# Mutating a nanobody against archaeal FeoA

The target is the archaeal iron transporter FeoA: MTMESPRSIDRDCSDDSSVGSSVPVAFLKKGEYGKVVNISGKREIKTYLEGLGFIRGTSVRIINNDSSGHILEVKGSRIAIDDGMAMKIMVSL

The starting nanobody, numbered sequentially like the target: QVQLQESGGGLVQAGGSLRLSCAVSGIKVEHARIYWYRQAPGKQRELVAIIRGDGITAYADSAKGRFTISRDNTKNTVYLQMDNLKPEDTAVYYCNADYRNKDYWGQGTQVTVSS

Computed backbone of the complex, before any changes:
């Protein structure tokens, strides 16, 4: 592991609070990027999204983020997912 | 044309509450994604809360359970209710609107939480 996470609950205790801010990727703006923290939801959805490349630590960039859907760039590939899936991919800025 | 004006900041003792307001003109708040950010001295600006046009909200981990974002469409205003404030919440709080892939920022309002 490149980061020590357990005992440091501690967004509020130390300077690593920038690591503790996570939101669904659906809320990022066009052109922003974040790093995958986890995937919320049922095991089947987690497995599916991880299979697409949404694995902890992977950088994701927003290509399109509007009512027509979410187009994300992951390791150079563009992946279209619906809003429900985008709400389950948790990223840090 | 599009303008955002924050208000409601100030000095408050730890454990107290504040409600920030973001008055918006030039667009309807329900047609934009409205964000609250904060920036403490010497730190990067960080996301606090989001409300989408459809009303769905999300919060950064540091805000969950203590802060609530809400919207009043008739007043074209977005609010951030901040409860159980801690000294580490001291920062300038900024309102931001993402409308048609353009960013609009307010000037910020200072929140200072004393022990």
């Amino acid at each position: 592991m490149t980061m020590e996470s357990p005992r440091s609950i501690d967004r509020d205790c130390s300077d690593d609070s920038s690591v503790g801010s996570s939101v669904p990727v659906a809320f990022l703006k066009k052109g922003e990027y974040g790093k995958v923290v986890n995937i919320s939801g049922k095991r089947e959805i987690k497995t599916y999204l991880e299979g697409l490349g949404f694995i902890r630590g992977t950088s994701v960039r927003i290509i399109n983020n509007d009512s027509s859907g979410h187009i994300l760039e992951v390791k150079g590939s563009r992946i279209a997912i619906d809003d429900g899936m985008a709400m389950k991919i948790m990223v840090s800025l | 044309q599009v303008q955002l004006q924050e208000s409601g900041g100030g000095l408050v003792q730890a454990g107290g509450s504040l409600r920030l307001s973001c008055a918006v003109s030039g667009i309807k708040v329900e047609h934009a994604r409205i964000y609250w950010y904060r920036q403490a001295p010497g730190k990067q600006r960080e996301l606090v809360a989001i409300i989408r046009g459809d009303g769905i909200t999300a919060y950064a981990d540091s805000a969950k359970g203590r802060f609530t974002i809400s919207r009043d469409n008739t007043k074209n205003t977005v609010y951030l209710q901040m409860d159980n404030l801690k000294p580490e919440d001291t920062a300038v709080y900024y309102c931001n609107a993402d409308y048609r892939n353009k960013d609009y920022w307010g000037q910020g309002t200072q929140v200072t939480v004393s022990s």

Every structure and outcome here comes from a model's predictions, not from an experiment.

## Step 1: T57V+A58D

Can T57V+A58D be expected to benefit engagement of the target? No, it is predicted to be detrimental.

In the binder's CDR2, A58 rests against the target's F27, while T57 only grazes that ring. The variant cannot be placed on FeoA with confidence. Pressing a charged aspartate against a hydrophobic ring is a plausible cause, but the two mutations are not separated. The starting design remains the parent sequence.

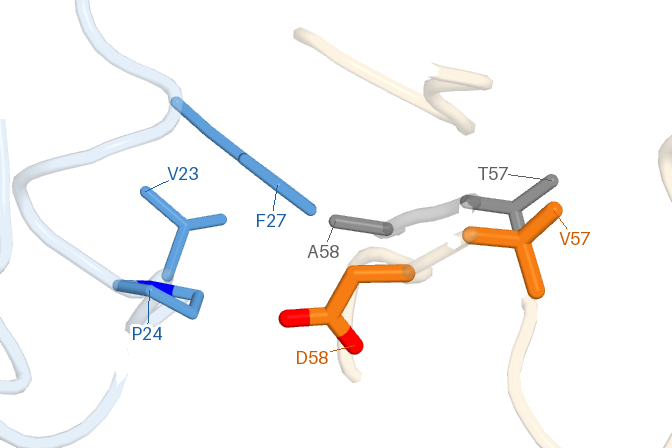
T57V+A58D near target V23, P24 and F27, with old side chains in gray, new ones in orange and target residues in blue. Here and below, any dashes link polar atoms that lie close in one sampled model; the discussion ignores those that don't recur across predictions.

## Step 2: Y35I+N101K

Does Y35I+N101K help, hurt or make no difference in the prediction? It hurts.

The binder's Y35, in CDR1, hydrogen-bonds to the backbone of target F27 and lies against target K29. Its N101, in CDR3, touches target K30. Isoleucine has no hydroxyl for that bond, and lysine brings positive charge toward another lysine. Either could explain why no reliable pose emerges.

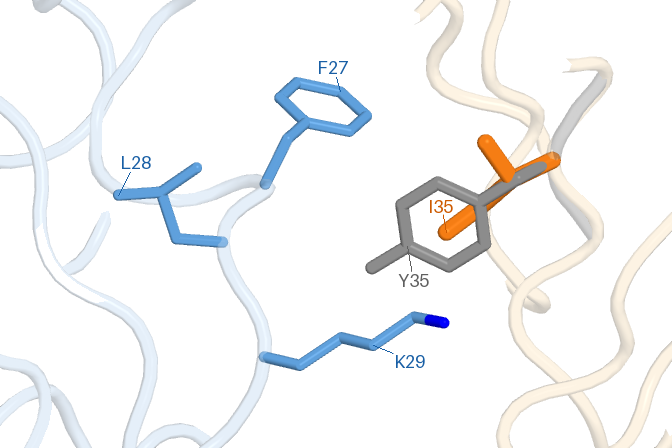
Y35I overlaid on the parent's pose, with target F27, L28 and K29.

## Step 3: Y35E+Y59I

What does Y35E+Y59I do to the predicted strength of the complex? It weakens it.

The binder's Y59, in CDR2, only brushes the target's S22 and V23, so Y35 has more contact to lose. Glutamate might seem a good partner for target K29, but it lacks tyrosine's ring and hydrogen-bond donor. The pose again becomes uncertain.

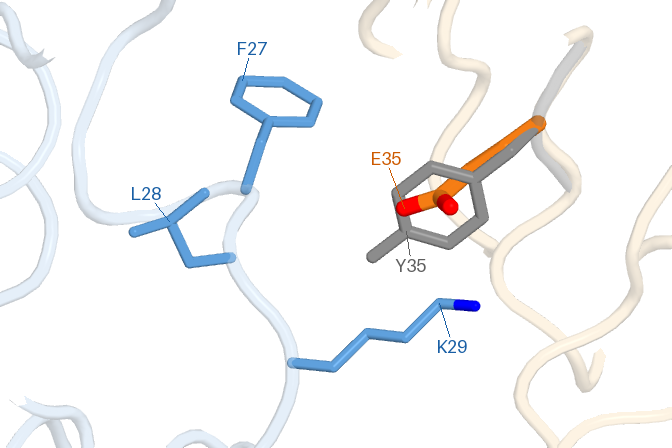
Y35E overlaid on the parent's pose, with target F27, L28 and K29.

## Step 4: I56K+D98Y

Is I56K+D98Y predicted to benefit engagement of FeoA? Yes, and the variant becomes the parent sequence.

In the binder's CDR3, D98 leans on target K29. Tyrosine keeps that contact and adds a hydrogen bond to the backbone of target K30. In CDR2, K56 skims the target's F27 and M87 as isoleucine did, and now also its acidic D83. The pose shifts, and binder D103 stops packing against K29. The new hydrogen bond is an appealing explanation, though both mutations may contribute.

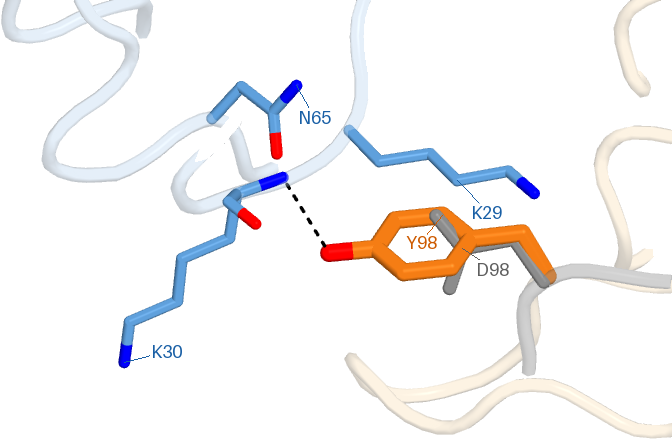
D98Y beside target K29, K30 and N65.

## Step 5: Y35K+Y98E

How does the model rate Y35K+Y98E: helpful, harmful or neutral? Very harmful.

Both binder tyrosines lie against target K29, and each hydrogen-bonds to the target's backbone. Rings suit the long hydrocarbon stem of a lysine. This variant removes both and puts a positive charge near K29, which may be why it finds no dependable pose.

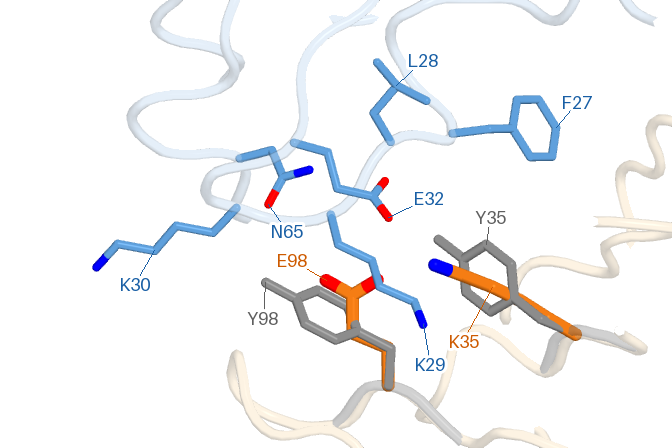
Y35K+Y98E overlaid on the parent's pose, with target residues including F27, K29 and K30.

## Step 6: R33K+N96L

What happens to the modelled strength of the complex with R33K+N96L? It drops.

The binder's R33, in CDR1, hydrogen-bonds to the backbone of target L28, and lysine extends this to the backbone of A26 and N65. In CDR3, however, leucine cannot make N96's hydrogen bond to target K29. The pose shifts, and the binder's framework Y37 loses its own bond to K29. Stripping polar partners from that lysine seems to outweigh the added bonds.

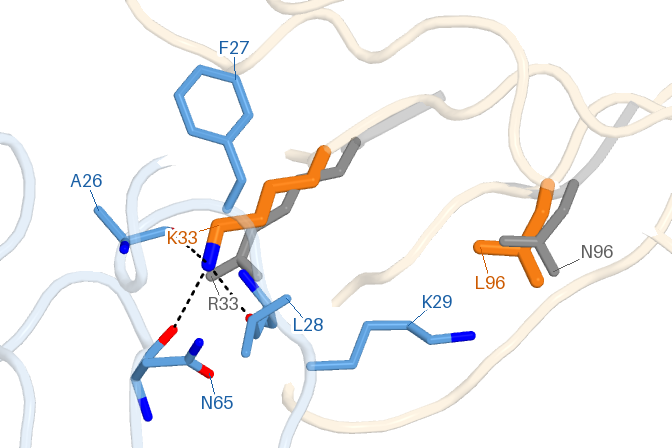
R33K+N96L with target A26, F27, L28, K29 and N65.

## Step 7: R33N+T57F

Can R33N+T57F be regarded as a predicted gain? No, it is inconsequential, and the parent sequence stays.

The shorter asparagine gives up R33's bond to target L28 and finds no lasting contact, while the binder's F57 stays at the fringe of target F27. The pose moves at no evident cost, suggesting that the arginine is dispensable.

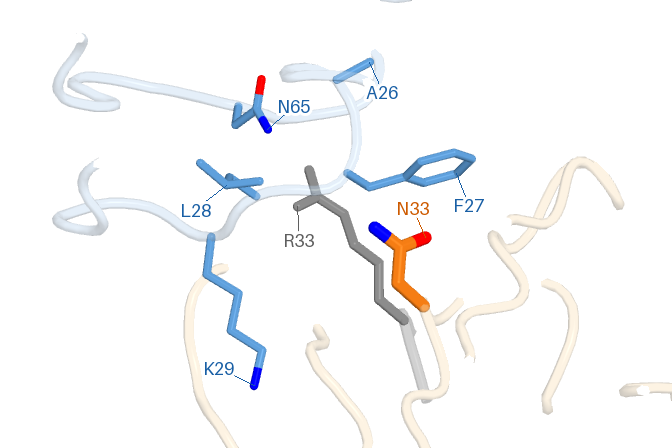
R33N with target A26, F27, L28, K29 and N65.

## Step 8: Y35L

Is Y35L expected to help, hurt or be neutral? It hurts.

Leucine still lies against target K29 but loses the hydrogen bond to the backbone of target F27. A new contact between binder D61 and target V19 does not compensate. This single mutation shows that the tyrosine matters, probably because it combines a ring with a hydroxyl that reaches the backbone.

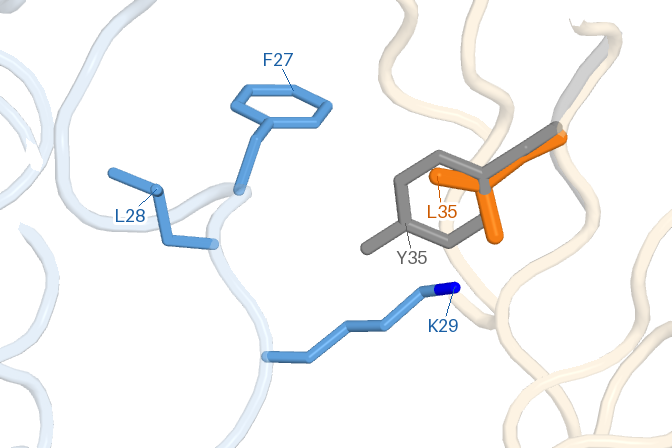
Y35L beside target F27, L28 and K29.

## Step 9: Y98I

What does Y98I do to the computed strength of the complex? It weakens it.

Isoleucine keeps the contact with target K29 but drops the hydrogen bond to the backbone of target K30. As at binder position 35, hydrophobic contact alone appears to be insufficient.

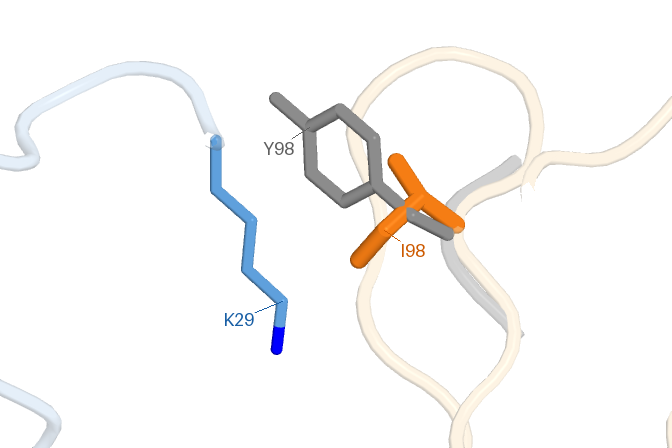
Y98I beside target K29, with the parent overlaid on the variant's pose.

## Step 10: N96W+N101D

Should N96W+N101D be expected to improve engagement? No, it is predicted to be severely detrimental.

In the parent sequence, binder N96 hydrogen-bonds to target K29, and binder N101 now only grazes target K30. The variant has no trustworthy pose. A bulky tryptophan could crowd K29 out from among its partners, although this step alone cannot assign blame.

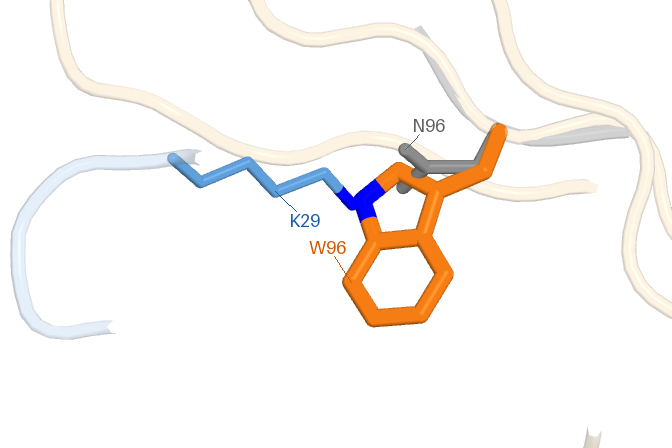
N96W overlaid on the parent's pose, beside target K29.

## Step 11: N101V

Where does the prediction put N101V: helpful, harmful or neutral? Neutral, so it is not kept.

Valine makes the same glancing contact with target K30 as asparagine. Neither is charged, and neither seems to gain much from that lysine.

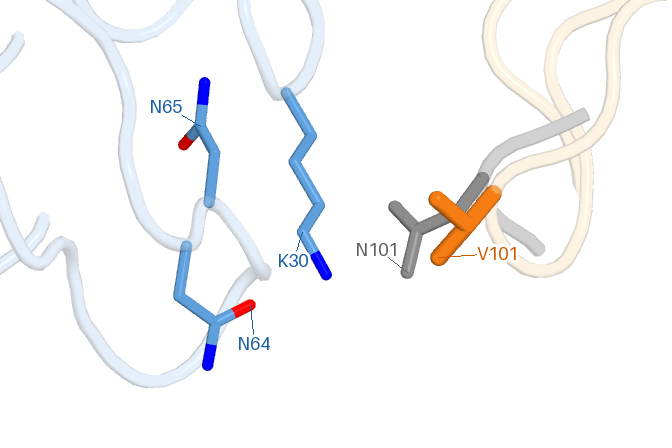
N101V near target K30, N64 and N65.

## Step 12: N101D

How does N101D change the predicted strength of the complex? It strengthens it, and is carried forward.

Aspartate is about the size of asparagine, but its negative charge turns a faint contact into a salt bridge with target K30. Since this mutation helps alone, the bulky N96W is the likely source of the loss in step 10.

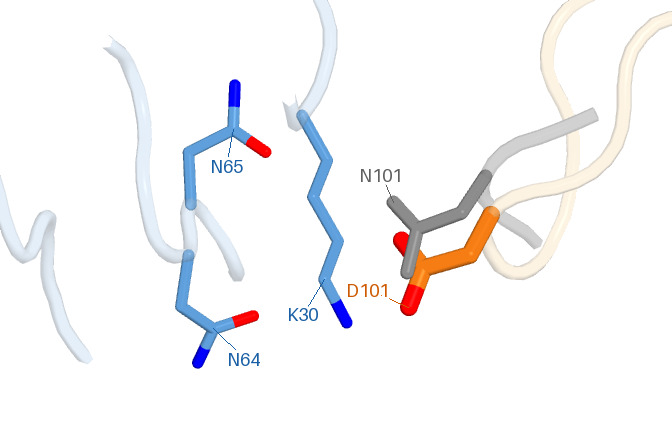
N101D near target K30, N64 and N65.

## Step 13: A58M+D103Q

Does A58M+D103Q count as beneficial in the model? No, it is strongly detrimental.

The binder's small A58 nestles against the target's V23 and F27, where methionine may not fit. In CDR3, D103 forms a salt bridge with target K29 that neutral glutamine cannot reproduce. With no credible pose for the variant, crowding and lost charge both remain possible causes.

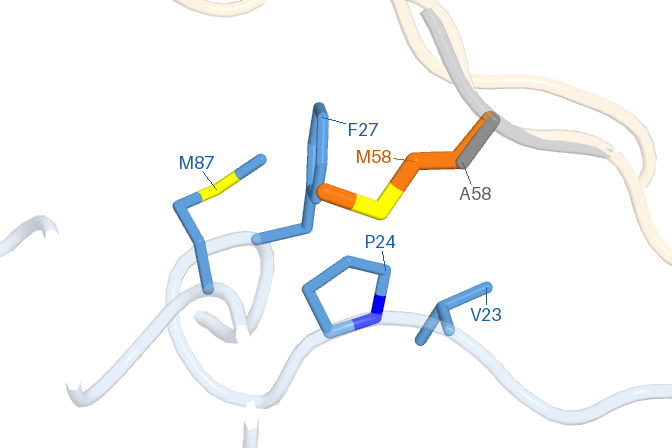
A58M overlaid on the parent's pose, with target V23, P24, F27 and M87.

## Step 14: R52L+Y98W

Is R52L+Y98W predicted to help, hurt or do neither? It hurts badly.

The binder's R52, in CDR2, lies against target F27 and forms a salt bridge with target D83, which leucine cannot do. Tryptophan keeps position 98 aromatic but is larger and lacks the hydroxyl that can bond to the backbone of target K30. The model cannot settle on a pose, and either mutation could be responsible.

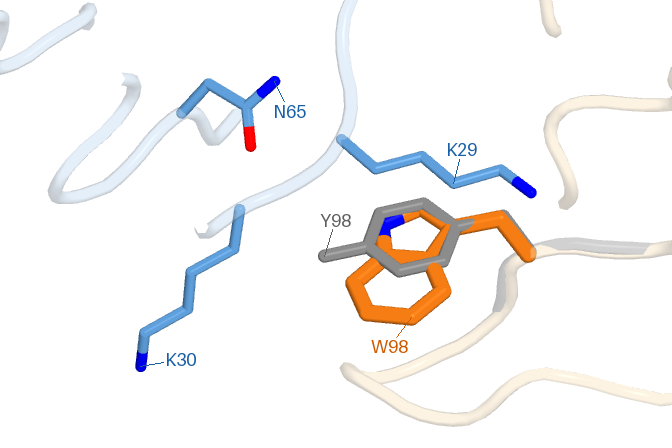
Y98W overlaid on the parent's pose, with target K29, K30 and N65.

## Step 15: Y35G+Y98I

What is Y35G+Y98I expected to do to the strength of the complex? Weaken it greatly.

Glycine makes no persistent target contact, and isoleucine again touches target K29 without bonding to the backbone of K30. As the pose shifts, binder Y37 and N96 lose their hydrogen bonds to K29, and binder D101 loses its salt bridge to K30.

The binder's R33 and R52 gain bonds to the target's backbone, and its K56 pairs with target D83, but these do not offset the losses. The tyrosines appear to hold the surrounding polar contacts in place.

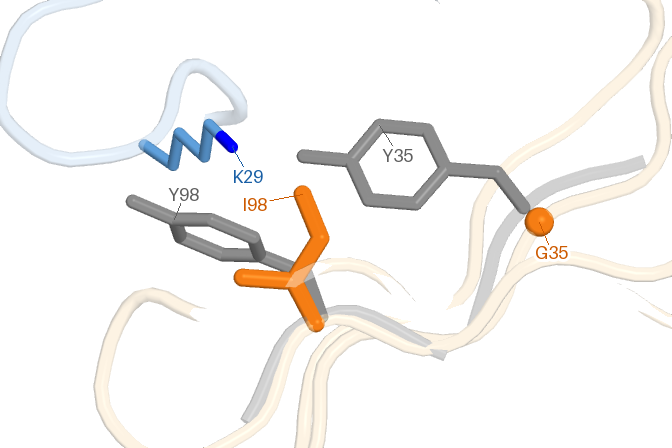
Y35G+Y98I near target K29, with the parent overlaid on the variant's pose.

## Step 16: R33M+T57I

Can R33M+T57I be considered good for predicted engagement? Yes, it is beneficial, and gives the new parent sequence.

The binder's R33 has been hydrogen-bonding to the target's N65 and the backbone of A26 and L28. Methionine trades these bonds for hydrophobic contact with target F27, while binder I57 remains peripheral. Binder K56 also settles against F27, and R52 gains a bond to the backbone of A26. Better enclosure of the ring plausibly explains the gain, though neither mutation is tested alone.

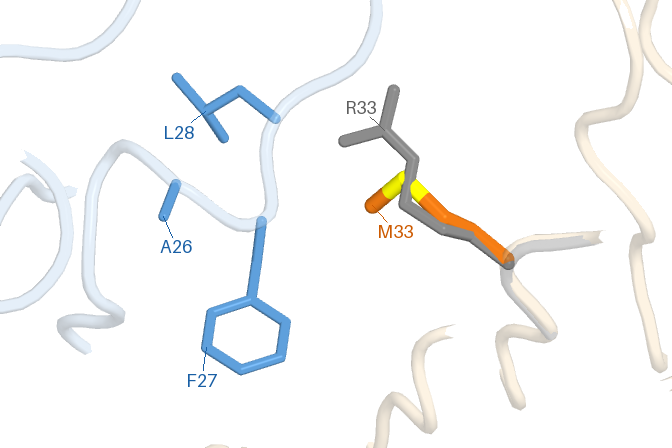
R33M beside target A26, F27 and L28, with the parent overlaid on the variant's pose.

## Step 17: N96Q+D103Y

How does N96Q+D103Y rate in the prediction: help, harm or neither? It does considerable harm.

Glutamine preserves the binder's hydrogen bond to target K29. Tyrosine at 103 still lies against that lysine but forfeits the salt bridge, and a new one between binder K56 and target D83 does not rescue the variant. The lost charge is the likelier cause, consistent with step 13, although the longer glutamine may also contribute.

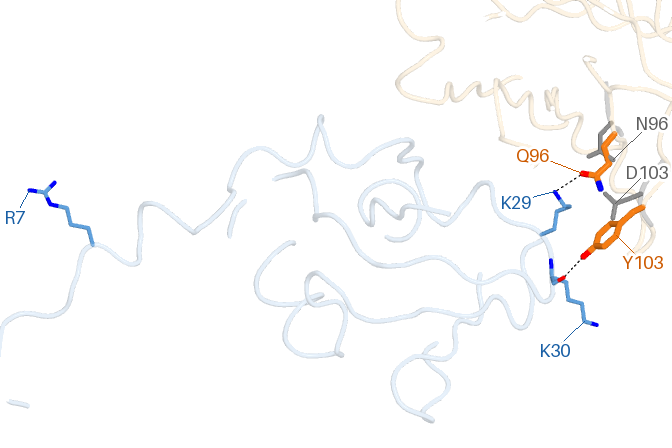
N96Q+D103Y with target R7, K29 and K30.

## What FeoA wants from a binder

The best design comes from step 16 and carries R33M+I56K+T57I+D98Y+N101D. It is predicted to be far better than the start, with moderate confidence in its interface.

Its sequence is: QVQLQESGGGLVQAGGSLRLSCAVSGIKVEHAMIYWYRQAPGKQRELVAIIRGDGKIAYADSAKGRFTISRDNTKNTVYLQMDNLKPEDTAVYYCNAYYRDKDYWGQGTQVTVSS

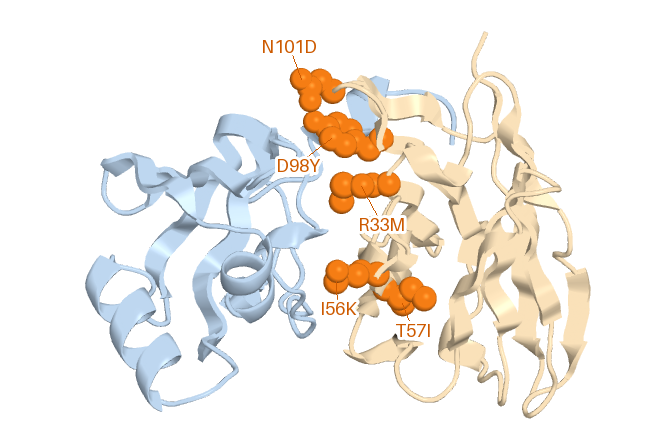
The final complex, with FeoA in pale blue, the nanobody in pale orange and mutated side chains as orange spheres.

The predictions favor a close-fitting pocket around the target's helical F27, built from binder M33, I50, R52, K56 and a small A58. The positive R52 also pairs with target D83. Binder D54 sits near that same acid, a possible repulsion that remains untested.

At the target's loop lysines, the predictions favor rings, hydrogen bonds and negative charge together. Binder Y35 and Y98 lie against K29 while bonding to the target's backbone, and Y37 and a compact N96 hydrogen-bond to K29. Binder D103 and D101 form salt bridges with K29 and K30, respectively.

They argue most directly against aliphatic replacements for Y35 or Y98 and against bulk at binder position 96. On the evidence of paired mutations, they also discourage a large or charged residue at 58 and the loss of charge at 52 or 103.